Substitutions in an antibody Fv against an Apilactobacillus CSD protein

The site on this Apilactobacillus CSD domain-containing protein posed a mixed chemical problem. Exposed phenylalanines and histidines offered rings for a binder to cover, while a nearby loop carried lysines and a glutamate, whose charges are costly to bury without partners.

Target: MINGKIDNFNAEHDFGFLKDDDKNKVFFHASAVINKRSKDIAIGQKATYQVAEGKKGLQAVKITILE

Starting Fv: VH: QVQLKQSGAELMKPGASVKISCKATGYSIIIHPMEWVKQRPGHGLEWIGEIILFLDRINYNEKFKGKATLTADTSSNTAYMQLSSLTSEDSAVYYCARDSTDLPIYDSDLYTAFWGQGTSVTVSS VL: DIQLTQSPASLSASVGETVTITCRASGNLKGDLAWYQQKQGKSPQLLVYNANNLADGVPSRFSGSGSGTQYSLKINSLQPEDFGNYYCQHHWRDTSTFGGGTKLELK

Structure prediction before any mutation:
């Protein structure tokens, strides 16, 4: 599990980027967030997540938004 | 529904530049990559590159770096490819095409789902 | 980079025959291979993706198979509309490549 924050989020298209404490950015789609709906995702929220390698590159999976 | 409409045929002089447009309807170019493909008679299909707006990323086939430049205008939902320093080797039909990548993108099947009608570029001698 | 070699480059066949076109890769594709048909003066059309998945609207006489470095497209009982060019494609992350093509002609 990686600890990071929501770095940006496009609410129209439900995607954004997470950034960890080492400034590594990773793409995510809101459907990978298990405990929040897209409308409740906001920049600066802390999260835990895993990184998976997909056919277009790395993306975050199993994302939990922390309070 | 999904349609890719390309700009018309171009007759160009050597050394010039040309910009081909590809207007998408039925979906947003923000969320689906746009590929570009070259086809010369007798040479089959050559992948030029792709623009992936939601990743803020452009990938080029090394052969076309410096030759092709991919851009997009999200307000008009239109992708562009510019070819520079035209030679007779650039005479071809050029296609824009929509990549199968969709959101979420992990484990997406990779193929070219929709093709534009093609734009013929002829470079005179 | 992955290189794709299609064979044969050209093939003559009669209506009703069964033909097989092959695509050989320089490295393991793990099933990430697509097949396209292009008729004269038309854009390419997807036939098969993920090596063996038939695209929507494609007749069942088309089938794809293969794994690793060896892939095939089979066309059973050729119809007049099946003559044209066929291409394989591999696309992974930041690169894509096409095979050299196979021209299927009426004998």

Every structure and every effect on binding here was computed, and none was measured. Numbering is sequential along each chain, and binder residues are labelled heavy or light. Each variant was built on the best design so far, called the reference.

1. Heavy H32F/P104G seemed strongly unfavorable to predicted binding and was dropped. Heavy H32 had no consistent contact, while heavy P104 in CDR-H3 had rested against target H29. The variant could not be placed reliably. Glycine may have loosened the loop, but the phenylalanine could also have been responsible.

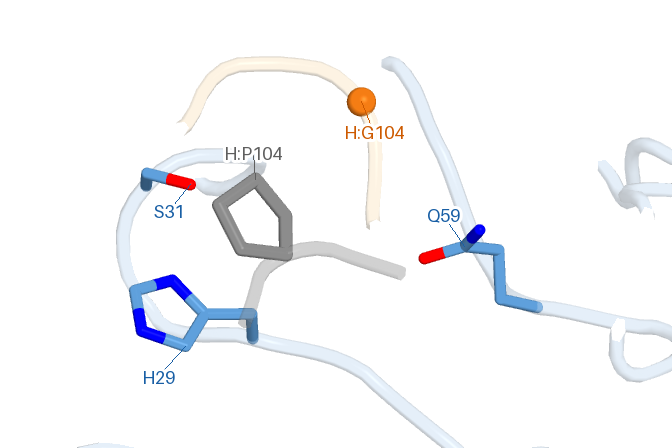
Heavy P104G, overlaid on the earlier pose near target H29, S31 and Q59, with the old side chain gray, the new one orange and target residues blue. Each close-up shows one of several predicted models, with close polar atoms joined by dashes; the text goes by what most predictions agree on, which may be fewer bonds.

2. The predicted affinity of heavy S28D with light W92G came out ahead, making this the reference. In CDR-H1, serine had only grazed target H13, whereas aspartate packed against it and formed a hydrogen bond, despite the like charge of target E12 nearby. Light G92 gave up the tryptophan's packing on target K55, and light H91 lost its hydrogen bond to target K56. The H13 contact may have outweighed these losses, though the substitutions were not separated.

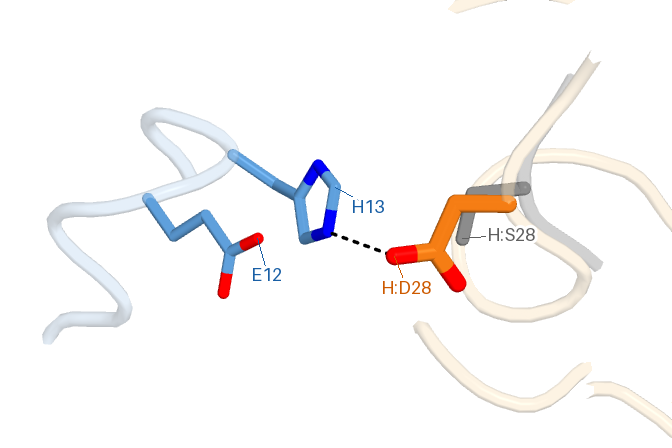
Heavy S28D beside target E12 and H13.

3. Predicted affinity for heavy L55G/R57I went down sharply, and the reference stayed. In CDR-H2, the leucine had covered target F27 and the arginine had hydrogen-bonded to the backbone of target K56. No dependable pose emerged, plausibly because glycine offers no side chain for packing and isoleucine's cannot donate a hydrogen bond.

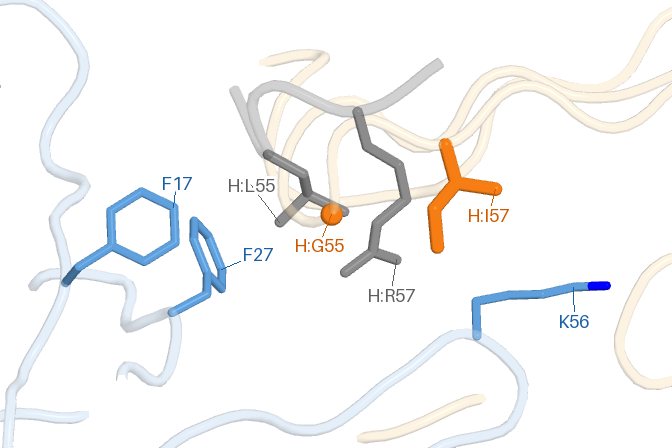
Heavy L55G/R57I with target F17, F27 and K56.

4. With heavy L55I alone, predicted affinity fell, and leucine was kept. Leucine had lain against target F27, but the isoleucine variant's placement was uncertain. Since isoleucine is similarly hydrophobic but branches nearer the backbone, shape probably mattered here.

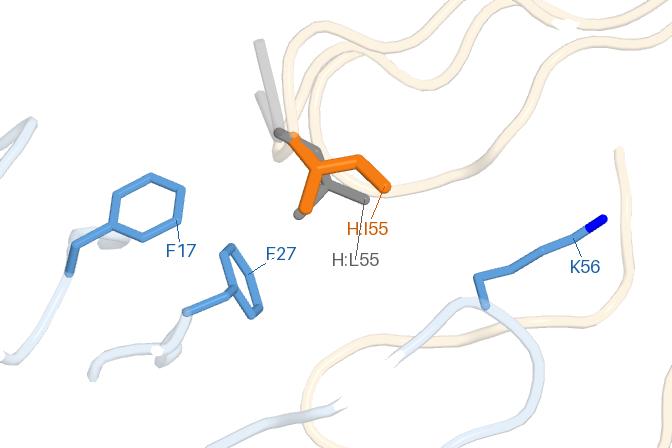
Heavy L55I with target F17, F27 and K56.

5. Heavy E50K/Y106L/S108K appeared very unfavorable to modelled binding and was discarded. Heavy E50 had formed a salt bridge with target K56, heavy Y106 had packed on target Q59, and heavy S108 had brushed target K55. The new pose was unresolved. Adding lysines beside a lysine-bearing loop suggested repulsion, although losing the tyrosine ring may also have hurt.

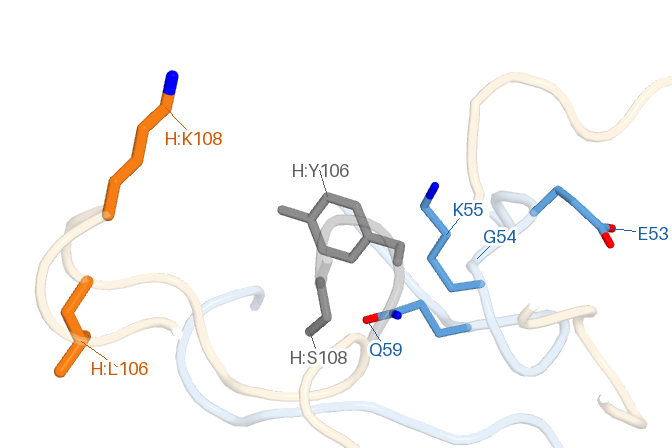
Heavy Y106L/S108K, overlaid on the earlier pose near target E53, G54, K55 and Q59.

6. The heavy R57Y variant came out behind the reference in predicted affinity. Arginine's hydrogen bond to the target K56 backbone disappeared, and tyrosine found no lasting contact. Packing on target H29 also passed from heavy L103 to heavy P104. Arginine, which was retained, probably suited that backbone through its long, flexible reach.

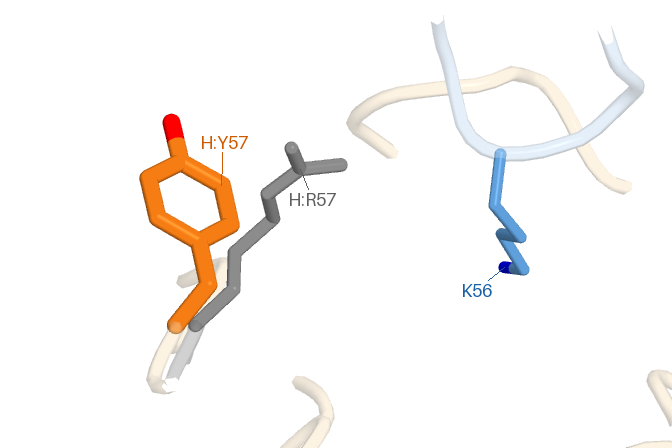
Heavy R57Y near target K56.

7. Predicted affinity for heavy E50W/I105T/D107W went up, and it became the reference. Heavy W50 traded a salt bridge for packing on target K56, whose long side chain can lie favorably along an aromatic ring. Heavy I105 had packed on target F27 and K56 and made a backbone hydrogen bond with target K55, while threonine only skimmed target Q59. Heavy D107 had grazed target K55, and its replacement made no regular contact. Light G92 gained a backbone hydrogen bond to target K56. The improvement could not be assigned to any one substitution.

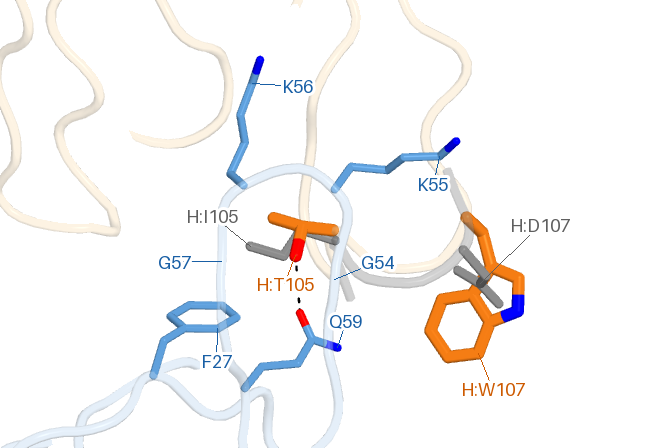
Heavy I105T/D107W with target F27, the G54 to G57 loop and Q59.

8. With heavy I31T, predicted affinity held about steady, so the reference was unchanged. Both side chains packed against target H13, suggesting that a smaller, more polar branched residue could do the same job in this part of CDR-H1.

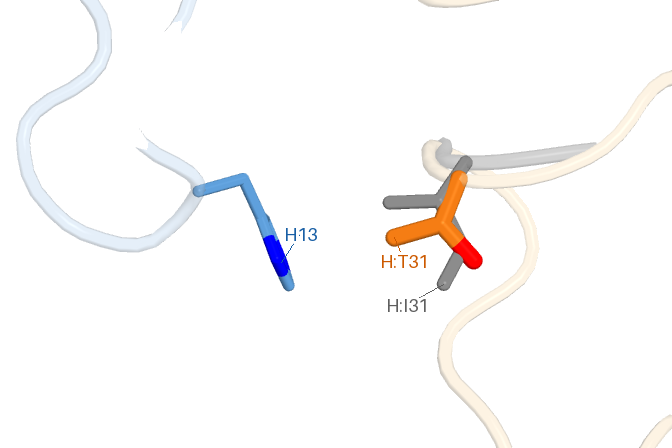
Heavy I31T beside target H13.

9. Heavy D28G seemed highly unfavorable to predicted binding and was not kept. The aspartate had packed on and hydrogen-bonded to target H13, and without it no convincing pose was found. That contact was apparently worth the proximity to target E12, though glycine's flexibility may have added to the loss.

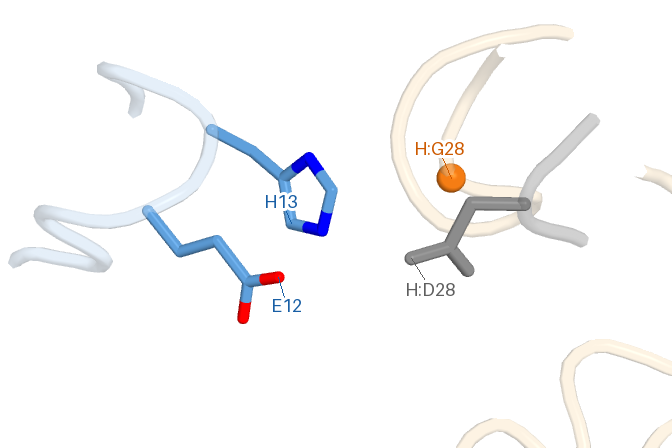
Heavy D28G beside target E12 and H13.

10. The expected affinity of heavy W50H/L110F came out far behind the reference. Heavy W50 had packed on target K56 and heavy L110 on target K55, and the variant's position was left in doubt. Histidine offers less ring surface and phenylalanine needs more room, so either could have spoiled the fit around the lysines.

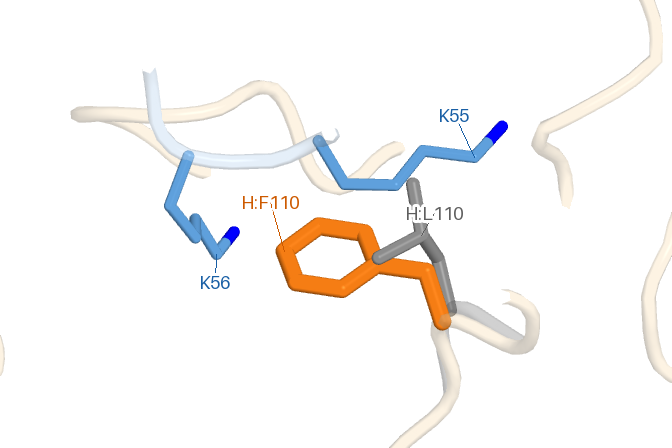
Heavy L110F, overlaid on the earlier pose near target K55 and K56.

11. Predicted affinity for heavy I52F/L103F dropped steeply, and both were set aside. Heavy I52 had lightly touched target K56, while heavy L103 had nestled against target H13, F15 and F27. With no trustworthy pose to inspect, crowding by one or both larger rings was only a possible explanation.

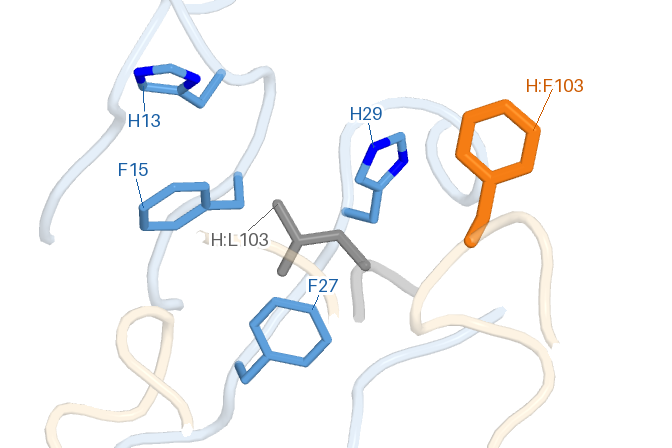
Heavy L103F with target H13, F15, F27 and H29.

12. With light R93K, modelled affinity fell heavily, and arginine stayed. This CDR-L3 residue had formed a salt bridge with target E53 while packing on target K56 and G57. Lysine preserved the charge but gave no well-defined complex, suggesting that arginine's reach and flat guanidinium group mattered too.

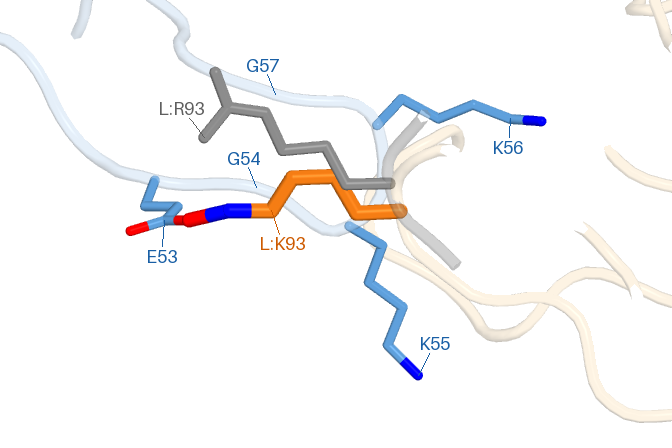
Light R93K with target E53, G54, K55, K56 and G57.

13. Heavy D28G/W50G/Y106W appeared strongly unfavorable to computed binding and was dropped. The glycines removed side chains that had engaged target H13 and K56, and tryptophan replaced a tyrosine lying against target G54, Q59 and V61. The pose was unreliable. Heavy D28G had already caused a large loss alone, so little could be inferred about the other two.

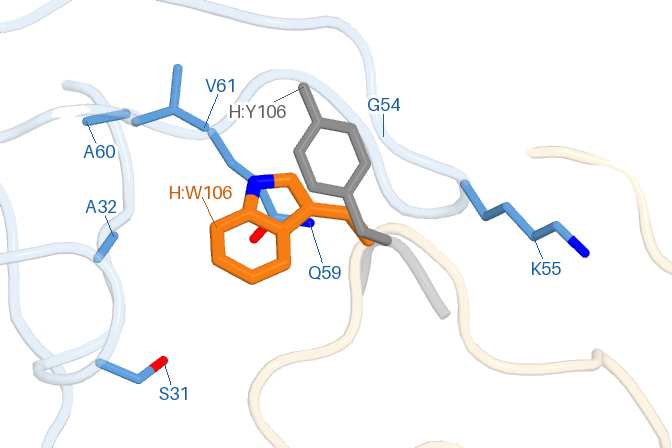
Heavy Y106W among target residues including G54, Q59 and V61.

14. The predicted affinity of heavy D99E came out ahead, and it became the reference. This CDR-H3 position kept its salt bridge with target K56, and heavy I52 now packed against that lysine as well. The extra methylene probably let the acid meet the lysine in a better-fitting position.

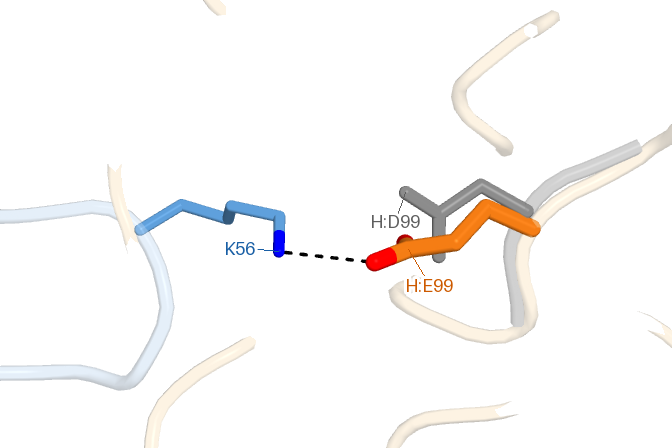
Heavy D99E with target K56.

15. Predicted affinity for light G92W/R93G went down by a wide margin, leaving the reference in place. The restored tryptophan made no stable contact, and the backbone hydrogen bond from light 92 to target K56 was lost. Light G93 merely brushed target K55, giving up arginine's salt bridge to target E53 and its packing. Heavy I52 and R57 also stopped packing on target K56, and a new backbone hydrogen bond from heavy S108 to target K55 did not compensate. Given trial 12, losing the arginine was a likely contributor.

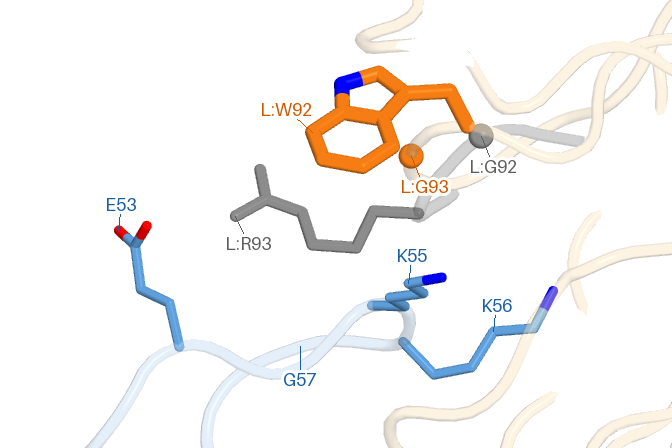
Light G92W/R93G with target E53, K55, K56 and G57.

The best design came from trial 14 and carried heavy S28D/E50W/D99E/I105T/D107W with light W92G. It was predicted to bind far better than the start, with a confidently modelled interface in which heavy T105 hydrogen-bonded to target Q59.

Final Fv: VH: QVQLKQSGAELMKPGASVKISCKATGYDIIIHPMEWVKQRPGHGLEWIGWIILFLDRINYNEKFKGKATLTADTSSNTAYMQLSSLTSEDSAVYYCARESTDLPTYWSDLYTAFWGQGTSVTVSS VL: DIQLTQSPASLSASVGETVTITCRASGNLKGDLAWYQQKQGKSPQLLVYNANNLADGVPSRFSGSGSGTQYSLKINSLQPEDFGNYYCQHHGRDTSTFGGGTKLELK

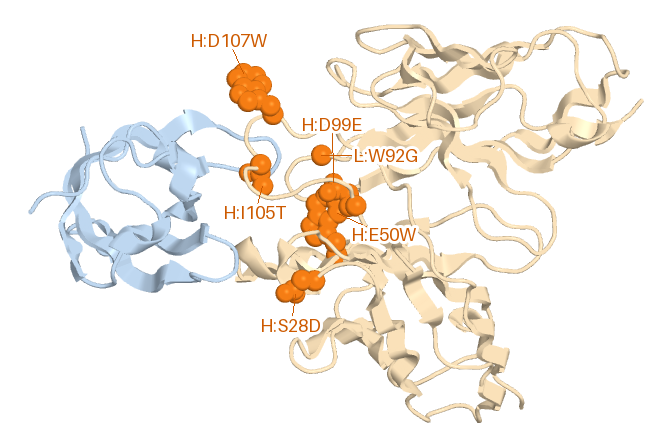
The final complex, with the target pale blue, the binder pale orange and side chains that differ from the start as orange spheres.

Overall, the predictions favored enclosing target K56 with glutamate at heavy 99, packing from heavy W50, I52 and T101, and hydrogen bonds from heavy R57 and the light G92 backbone. Target E53 was best met by arginine at light 93, while light D32 and heavy L110 engaged target K55. Across target F15, F27 and H29, the favored design used hydrophobic heavy I30, F54, L55, L103 and P104, with heavy Y106 against target Q59. Target H13 favored aspartate at heavy 28 and accepted isoleucine or threonine at heavy 31. The predictions argued against glycine at heavy 28, tyrosine at heavy 57, and even conservative swaps at heavy L55 and light R93. Less certainly, since these came in combinations, they discouraged added lysines near the target's lysine loop and larger rings at heavy 52, 103 and 110.